An arginine on a helix of the target, an AbrB/MazE/SpoVT family DNA-binding domain-containing protein, stood out in the binding site because both chains of the starting antibody Fv converged on it. All structures were predicted, and each effect was inferred by comparing the computed interfaces, with nothing measured.

Target: MQVLQQKNLSGVVTIPKEHLERDGVLEDGEFPDEQNLVVDRVGRQQYLVRMVEGGDVPDLEEAEVVQRVAAKVALERDLSHSTERKE

Starting Fv: VH: QVQLVQSGGGLVQPGGSLRVSCAASGFTISDYHMDWVRQAPGKGFEWVGRSRNKAKNYTTEYAASVRGRFTISRHTSEDLLYLELNTVKTEDTAVYFCARSADLGPDSPYGVFVIYIWGQGTMVTVSS VL: DIQMTQSPSSVSASVGDRVIITCRASQGIDFGVAWYQQKPGRAPRLLIYDRFFRLSGVPSRFSGRGSGTEFTLTINSLQPEDFATYYCQQGDNYLLTFGGGTKVEIK

Structure prediction before any mutation:
């Protein structure tokens, strides 16, 4: 849990060291020369942060969290369909 | 309603062979990945193996502990799944569950699997 | 193979208590952590999958959290029907491995 930090008129959050290391962003205590990210407001007080290459902004549908939710919906629809099938 | 109804099991001597069966009801088994998982008496679970669905050409994969000794097969027109236990050891004594699993991963060759439908289990006892 | 070390092995609790069950993985896991409930003589029941998605029909008092190597199942306000053994499972790399289980007993 973190407290939102202020920088001038913006907010700042810490991405934990463990996550950056696991994703290969932080290597031997250093970031790449240029690491871009995008911040999308995806709902009220809800923000999605994604590391991106070269300034290309991937579609929101390509975000892994969106794909995971879609998989959840598909699984539960499939279970409901199987339960109701009487062929 | 979807169910997995298991049969077979029983007593087998070390070095022997046994086949356990699992019947799918309420769904077409060829559309689904199917797993076997076992639970030794008073113990937790050990994954045994999987037969992938028709879209993945029913390829099979096994835990190292049973590879070369156990075989998963299907009778798809009858909606049946089999586990053939060969060259059994006393360590194979367990309740064997068949299961329907799903790959929830991103598009990848390995997949991210979860079991969401279990059979009731059948006991296999390996004893001299 | 990724080993899952589950703790505690048992817990005595009262109705209304908050119970936390932890699984630690021998390697980092990105997605495929699931939690199951098993009552004696019964097949397991899926509660949580993909770390924190609750299967439809599972009460909201069950929640999953975690990333990397540490994952938790929390039961907020334990109910009489929740006395059971709980298992974690990882499935990220087509292999399934299970934690050793946590027996939740009535105090």
């Amino acid at each position: 849990m973190q407290v939102l930090q202020q920088k001038n008129l913006s907010g700042v959050v810490t991405i934990p060291k463990e996550h950056l290391e696991r994703d290969g962003v932080l290597e031997d205590g250093e970031f790449p020369d240029e690491q871009n990210l995008v911040v999308d407001r995806v709902g009220r007080q809800q923000y999605l942060v994604r590391m991106v290459e070269g300034g290309d902004v991937p579609d929101l549908e390509e975000a892994e969290v969106v794909q995971r939710v879609a998989a959840k919906v598909a699984l539960e629809r499939d279970l409901s369909h199987s339960t109701e099938r009487k062929e | 309603q979807v169910q997995l109804v298991q049969s077979g099991g029983g007593l087998v001597q070390p070095g022997g062979s046994l086949r356990v069966s699992c019947a799918a009801s309420g769904f077409t088994i060829s559309d689904y990945h199917m797993d076997w998982v076992r639970q030794a008496p008073g113990k937790g679970f050990e994954w045994v193996g999987r037969s992938r669905n028709k879209a993945k050409n029913y390829t099979t994969e096994y835990a190292a502990s049973v590879r070369g000794r156990f075989t998963i097969s299907r009778h798809t027109s009858e909606d049946l799944l089999y586990l053939e236990l060969n060259t059994v050891k006393t360590e194979d004594t367990a309740v064997y569950f068949c299961a329907r699993s799903a790959d929830l991963g991103p598009d990848s060759p390995y997949g991210v699997f979860v079991i969401y439908i279990w059979g009731q289990g059948t006991m296999v006892t390996v004893s001299s | 193979d990724i080993q899952m070390t589950q703790s505690p092995s048992s817990v005595s609790a009262s109705v209304g208590d908050r119970v936390i069950i932890t699984c630690r993985a021998s390697q980092g896991i990105d997605f495929g952590v699931a939690w199951y409930q098993q009552k004696p003589g019964r097949a397991p029941r899926l509660l949580i999958y993909d770390r924190f998605f609750r299967l439809s029909g599972v009460p909201s008092r069950f929640s999953g959290r975690g990333s990397g190597t540490e994952f938790t199942l929390t039961i907020n306000s334990l109910q009489p029907e929740d006395f059971a053994t709980y298992y974690c499972q990882q499935g990220d790399n087509y292999l399934l491995t299970f934690g050793g289980g946590t027996k939740v007993e009535i105090k």

Numbering is sequential along each chain; binder residues are marked VH or VL, and unmarked residues are the target's. The arginine, R68, formed a salt bridge with VL D50, a hydrogen bond with the backbone of VH L104, and aromatic contacts with VL F31 and VL F53. Salt bridges from VL D30 to R22 and from VH R100 to D78 flanked it. The starting design served as the first lead.

Trial 1 combined VH P106->S + VL L55->K. The CDR-H3 proline had grazed Q67 and R68, and the CDR-L2 leucine had grazed E76. The pair was expected to hurt. No reliable complex emerged, and such faint contacts did not explain why, although losing proline may have loosened the loop.

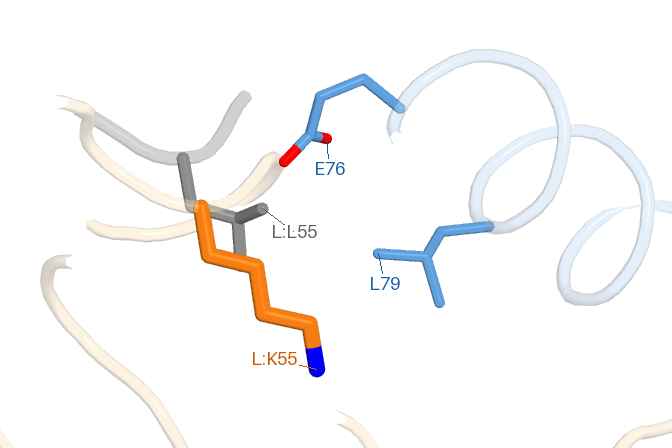
VL L55->K near E76 and L79, with the old side chain gray, the new one orange and target residues blue. Each close-up shows one of several predicted models, with close polar atoms joined by dashes; only those that persist from model to model count as bonds in the text.

Trial 2 made two CDR-L2 swaps, VL F53->Y + VL S56->H. The phenylalanine had rested against R68, V69 and K72, while the serine's backbone had hydrogen-bonded to E76. The expected effect was negligible, and the current lead stayed. Tyrosine kept only K72 and histidine merely brushed E76, but VH P106 settled against E64 and R68, perhaps offsetting those losses.

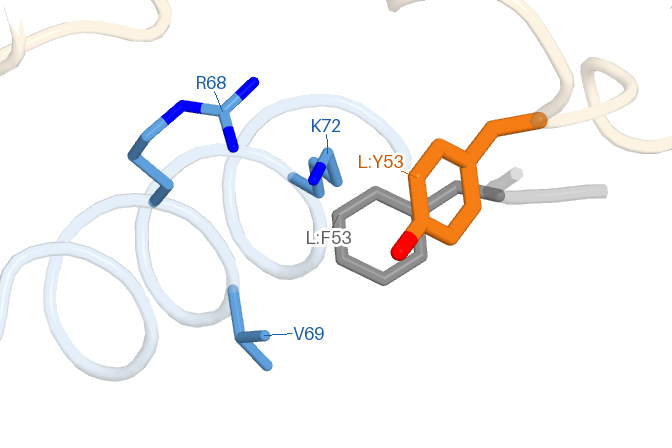
VL F53->Y beside R68, V69 and K72.

Trial 3 paired VH L104->P + VL F53->N. The CDR-H3 leucine had touched A71 and made the backbone bond to R68, and the phenylalanine had covered R68, V69 and K72. These swaps were expected to hurt, and the Fv could not be placed reliably. Proline may have distorted the backbone, while asparagine offered little nonpolar surface for the helix.

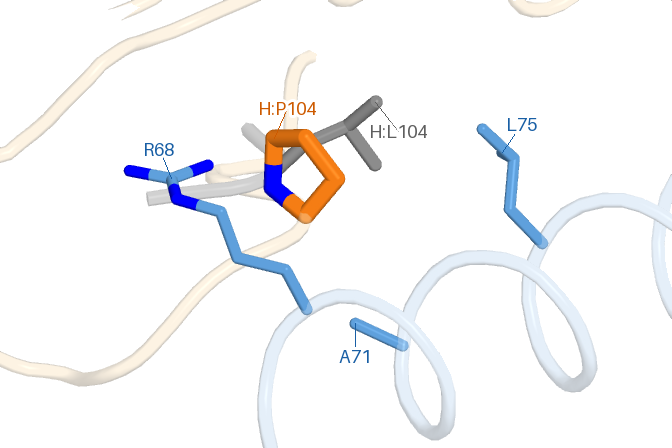
VH L104->P with R68, A71 and L75.

Trial 4 altered CDR-L1 with VL G28->I + VL F31->Y. The glycine had hydrogen-bonded to R22 through its backbone, and the phenylalanine had lain against R68. The changes were expected to hurt. The binding mode became uncertain; possibly the loop accommodated a beta-branched residue poorly in place of glycine.

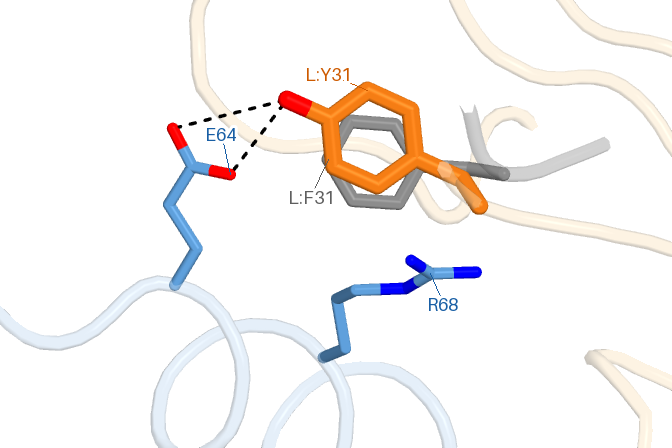
VL F31->Y next to E64 and R68.

Trial 5 introduced VL G28->E + VL S56->N, where the old residues had made backbone hydrogen bonds to R22 and E76, respectively. This combination was expected to hurt. Glutamate might in principle have paired with R22, but no dependable arrangement was found, leaving the cause unresolved.

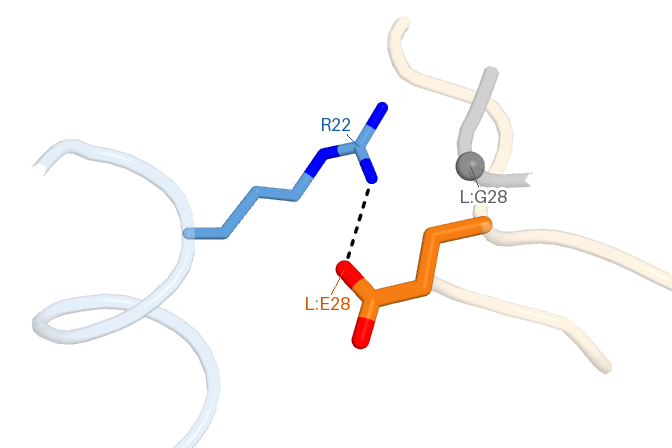
VL G28->E near R22.

Trial 6 tested VH L104->I + VL R54->E. The leucine had contacted R68 and A71, whereas the CDR-L2 arginine had only skimmed K72 and E76. Together they were expected to hurt, and no convincing complex formed. Branching closer to the backbone may have disturbed CDR-H3, or the new acid may have been repelled by E76.

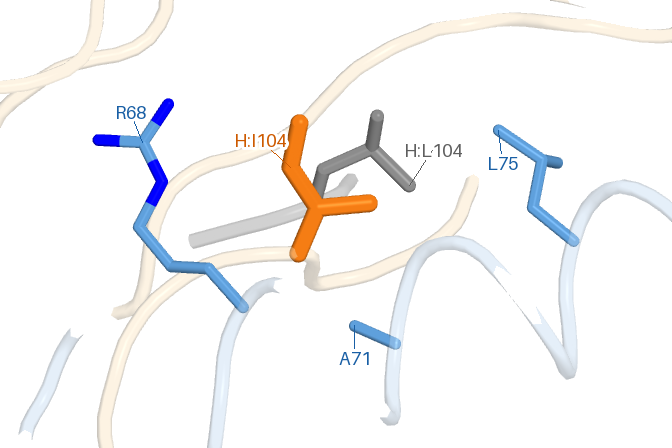
VH L104->I beside R68, A71 and L75.

Trial 7 applied VL G28->Y + VL F31->W, replacing the glycine bonded to R22 and the ring against R68. The pair was expected to help greatly and became the current lead. Tyrosine spread across E18, H19 and R22 and hydrogen-bonded to H19. Tryptophan retained R68 and added both packing and a hydrogen bond at E64. Broad rings with polar groups probably suited these patches because they could cover the carbon stems of charged side chains while still offering hydrogen bonds.

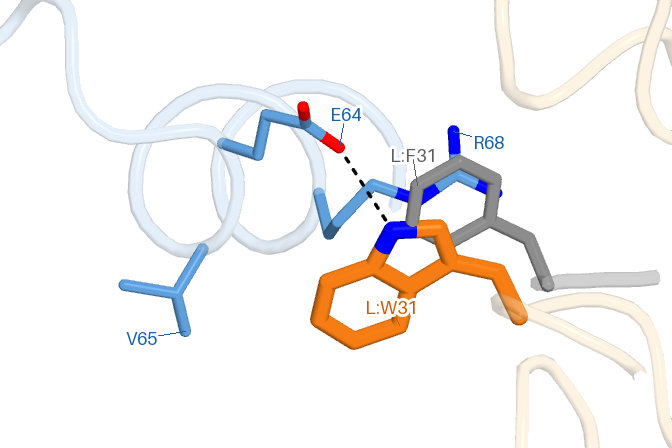
VL F31->W with E64, V65 and R68.

Trial 8 combined VH G105->A + VL Y49->R. The CDR-H3 glycine had lightly touched R68, and the framework tyrosine had lain against K72 and L75 while hydrogen-bonding to E76. The swaps were expected to hurt severely. No credible placement remained. Arginine would have brought positive charge close to K72, and alanine may have restricted a turn that relied on glycine.

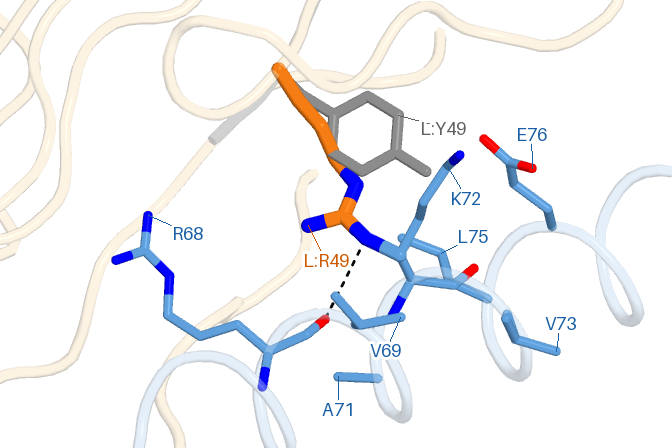
VL Y49->R along the helix bearing R68, K72, L75 and E76.

Trial 9 changed CDR-L2 neighbors, VL R54->L + VL L55->M. The arginine had been marginal to K72 and E76, and in the current lead the leucine touched L79. This was expected to hurt badly, with the complex left poorly defined. The modest contacts at stake did not account for so large an effect.

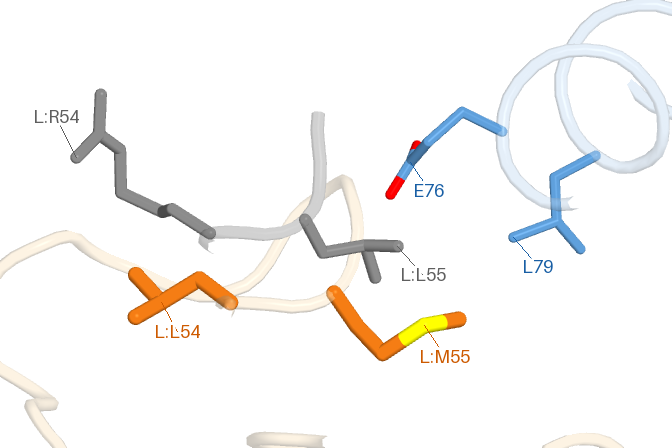
VL R54->L + VL L55->M near E76 and L79.

Trial 10 brought together VH L104->F + VL D50->V. Both old residues had held R68, the leucine by its backbone while also touching A71, and the CDR-L2 aspartate by a salt bridge. The pair was expected to hurt substantially. No trustworthy complex resulted. Valine could not balance the arginine's charge, and phenylalanine may have fitted poorly where leucine had sat.

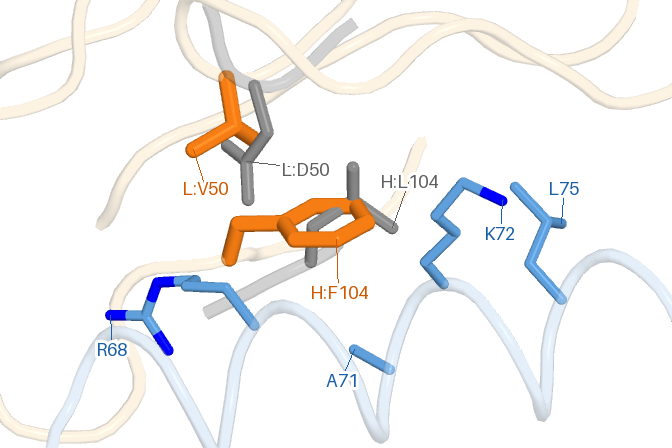
VH L104->F + VL D50->V around R68, A71, K72 and L75.

Trial 11 placed VH G26->Y + VH F27->W in CDR-H1, where neither old residue had touched the target consistently. These swaps were expected to help and were carried into the current lead. Both new rings only brushed S82, near the end of the helix. They may have extended the interface's edge or steadied the loop, but the contacts alone explained little.

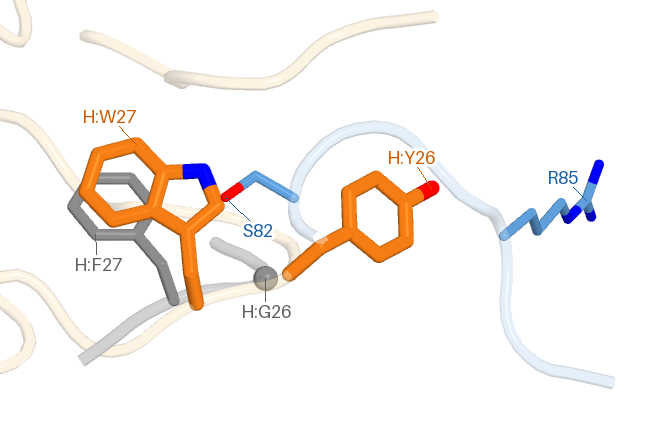
VH G26->Y + VH F27->W near S82 and R85.

Trial 12 comprised VH Y26->G + VL Y28->G + VL W31->Y. The VH tyrosine had grazed S82, the VL tyrosine had covered E18, H19 and R22, and the tryptophan had engaged E64, V65 and R68. The set was expected to hurt sharply. The glycines made backbone hydrogen bonds, VH G26 to R85 and VL G28 to R22, and VL Y31 still bonded to E64 and touched R68. However, VL S67 lost its hydrogen bond to H19, and VL R51 came close to the like-charged R68. Uncovering the H19 patch was a likely contributor.

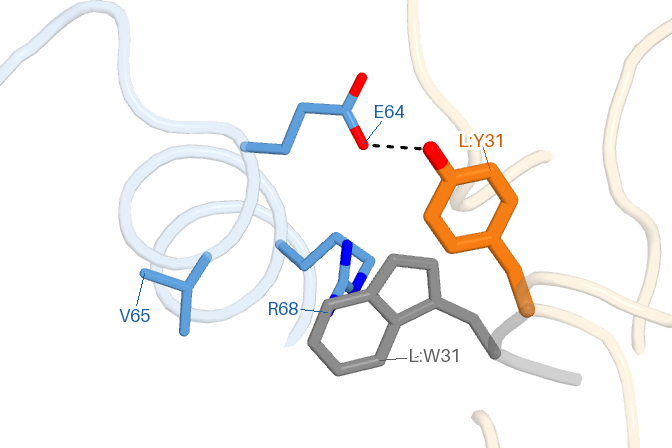
VL W31->Y beside E64, V65 and R68.

Trial 13 joined VL Y28->E + VL D30->Y + VL F53->Q. The old residues had supplied, in order, the cover over E18, H19 and R22, the salt bridge to R22, and the ring against R68, V69 and K72. The three were expected to hurt heavily, and the Fv had no well-defined position. Moving the acid along CDR-L1 apparently could not compensate for giving up both the original bridge and the aromatic contacts.

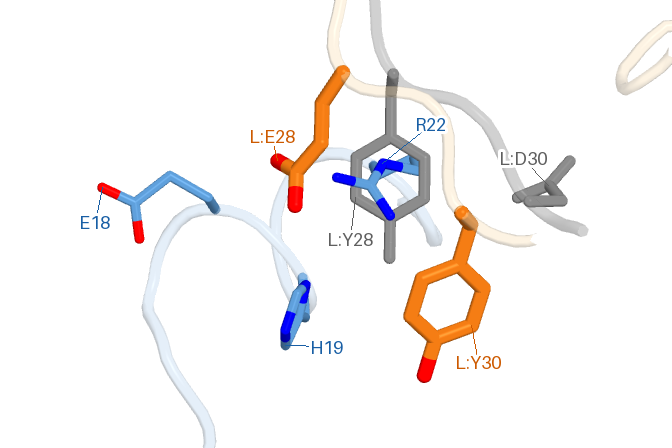
VL Y28->E + VL D30->Y facing E18, H19 and R22.

Trial 14 used VH D107->Y + VH Y116->I + VL R54->V. In CDR-H3, the aspartate had skimmed Q67, and the tyrosine had touched L75 and L79 and hydrogen-bonded to D78. The arginine had grazed K72 and E76. The combination was expected to help, so it became the current lead. VH Y107 lay against Q67, VH I116 kept only L75, and VL V54 stayed peripheral. Elsewhere, VH W27 gained contact with T83 and VL Y49 fitted more closely to E76. The added packing may have outweighed the lost hydrogen bond, although no single swap could be credited.

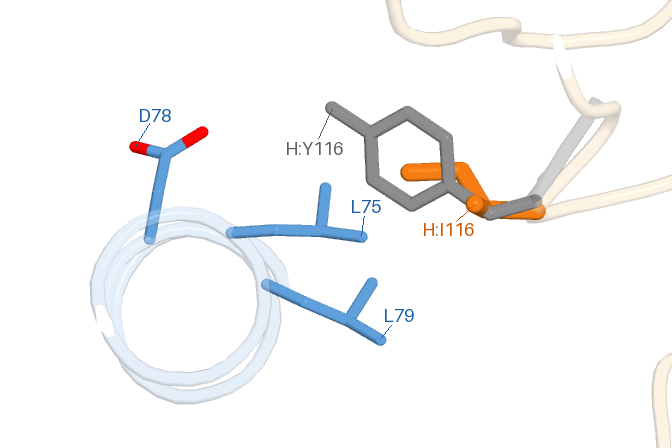
VH Y116->I with L75, D78 and L79.

Trial 15 consisted of VH Y32->F + VH A102->F + VL Y28->D. The CDR-H1 tyrosine had hydrogen-bonded to D78, the CDR-H3 alanine had brushed L75, and the VL tyrosine had spanned E18, H19 and R22. These swaps were expected to hurt markedly. VH F32 touched D78 without the bond, VH F102 reached A74, L75 and D78, and VL D28 formed a salt bridge with R22. The Fv shifted, and although VH R100 gained a bond to the D78 backbone, the VH L104 bond to R68 and the VH Q3 and VH W27 contacts with T83 disappeared. The new bridge seemed a poor substitute for the ring, and bulk at VH 102 may have driven the shift.

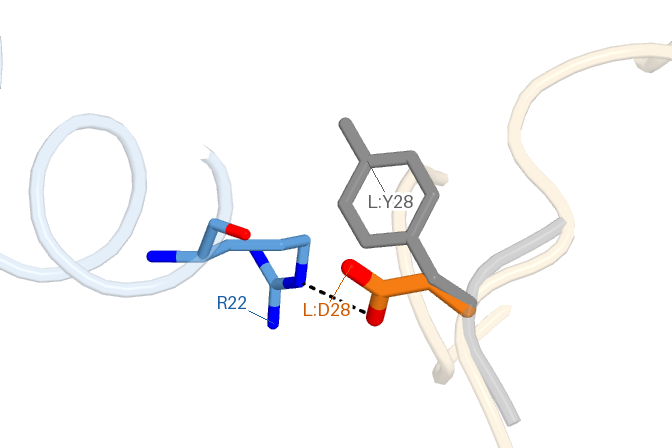
VL Y28->D near R22, with the old binder overlaid on the new pose.

Trial 16 paired VH W27->E + VH A102->L. The tryptophan had rested on S82 and T83, and the alanine had just reached L75. The pair was expected to hurt. Glutamate hydrogen-bonded to S82 and leucine nestled against L75, but VH Q3 left T83 and VH Y32 lost its hold on D78. Removing the ring or enlarging VH 102 may have displaced these neighbors.

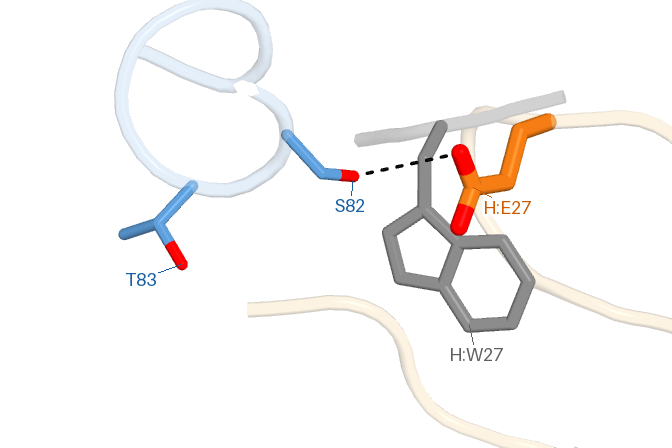
VH W27->E beside S82 and T83.

Trial 17 examined VH Y26->F + VL Y49->I. By then the VH tyrosine lay against R85 and hydrogen-bonded to it, while the VL tyrosine touched K72 and L75 and bonded to E76. The swaps were expected to make little difference, and the current lead was retained. Phenylalanine only grazed S82, isoleucine kept just K72, and VH Y32 let go of D78. A new backbone bond from VL V54 to K72 may have compensated in part, but the lost polar contacts appeared dispensable here.

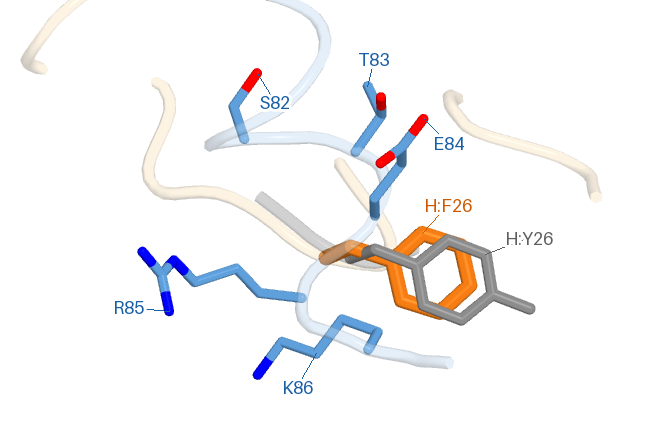
VH Y26->F near the target stretch from S82 to K86.

Trial 18 combined VH G105->S + VL Y28->G. The glycine had lightly touched R68, and the tyrosine had covered E18, H19 and R22. The pair was expected to hurt strongly. Serine remained marginal to R68, while VL G28 made only its backbone bond to R22 and VL S67 again lost H19. As in trial 12, loss of the ring was the likeliest cause, though a strained CDR-H3 could not be excluded.

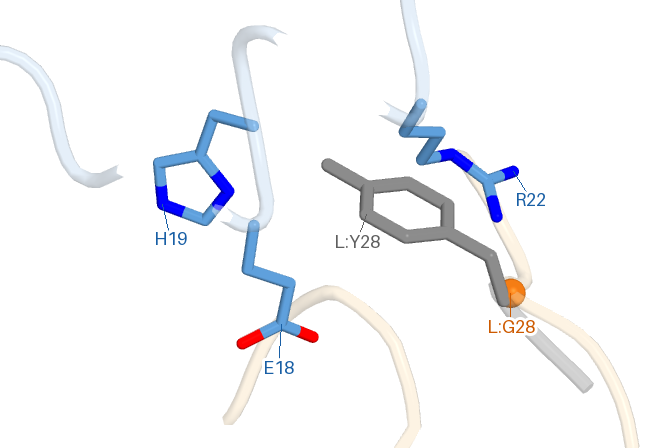
VL Y28->G with E18, H19 and R22.

The best design overall was the lead from trial 14, carrying VH G26->Y + VH F27->W + VH D107->Y + VH Y116->I + VL G28->Y + VL F31->W + VL R54->V. It was expected to be a large improvement on the start, with moderate confidence in its predicted interface.

Final Fv: VH: QVQLVQSGGGLVQPGGSLRVSCAASYWTISDYHMDWVRQAPGKGFEWVGRSRNKAKNYTTEYAASVRGRFTISRHTSEDLLYLELNTVKTEDTAVYFCARSADLGPYSPYGVFVIIIWGQGTMVTVSS VL: DIQMTQSPSSVSASVGDRVIITCRASQYIDWGVAWYQQKPGRAPRLLIYDRFFVLSGVPSRFSGRGSGTEFTLTINSLQPEDFATYYCQQGDNYLLTFGGGTKVEIK

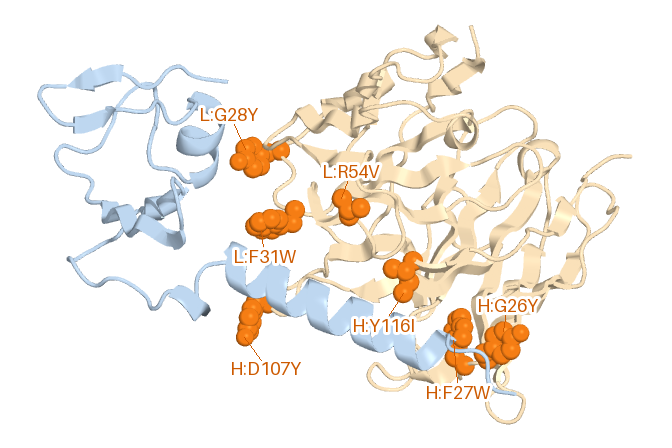
The final complex, with the target pale blue, the binder pale orange and side chains that differ from the start as orange spheres.

The predictions favored aromatic cover around a few charge pairs, with the caveat that no swap was tested alone. The clearest preference was for tyrosine at VL 28, over E18, H19 and R22, which arrived together with tryptophan at VL 31, over E64, V65 and R68. The favored designs kept acids at VL 30 and VL 50 for R22 and R68, and arginine at VH 100 for D78. Along the helix they kept leucine at VH 104, an aromatic ring at VL 53, and nonpolar residues at VH 116 and VH 117 against L75 and L79. Rings at VH 26, VH 27 and VH 107 accompanied further gains near R85, S82, T83 and Q67.

The predictions disfavored combinations that put glycine, isoleucine or an acid at VL 28, an amide at VL 53, or arginine at VL 49, although isoleucine was tolerated at that last position. They also argued against removing the acids facing R22 and R68, enlarging VH A102, or altering VH L104, VH G105 and VH P106 in the loop beside R68.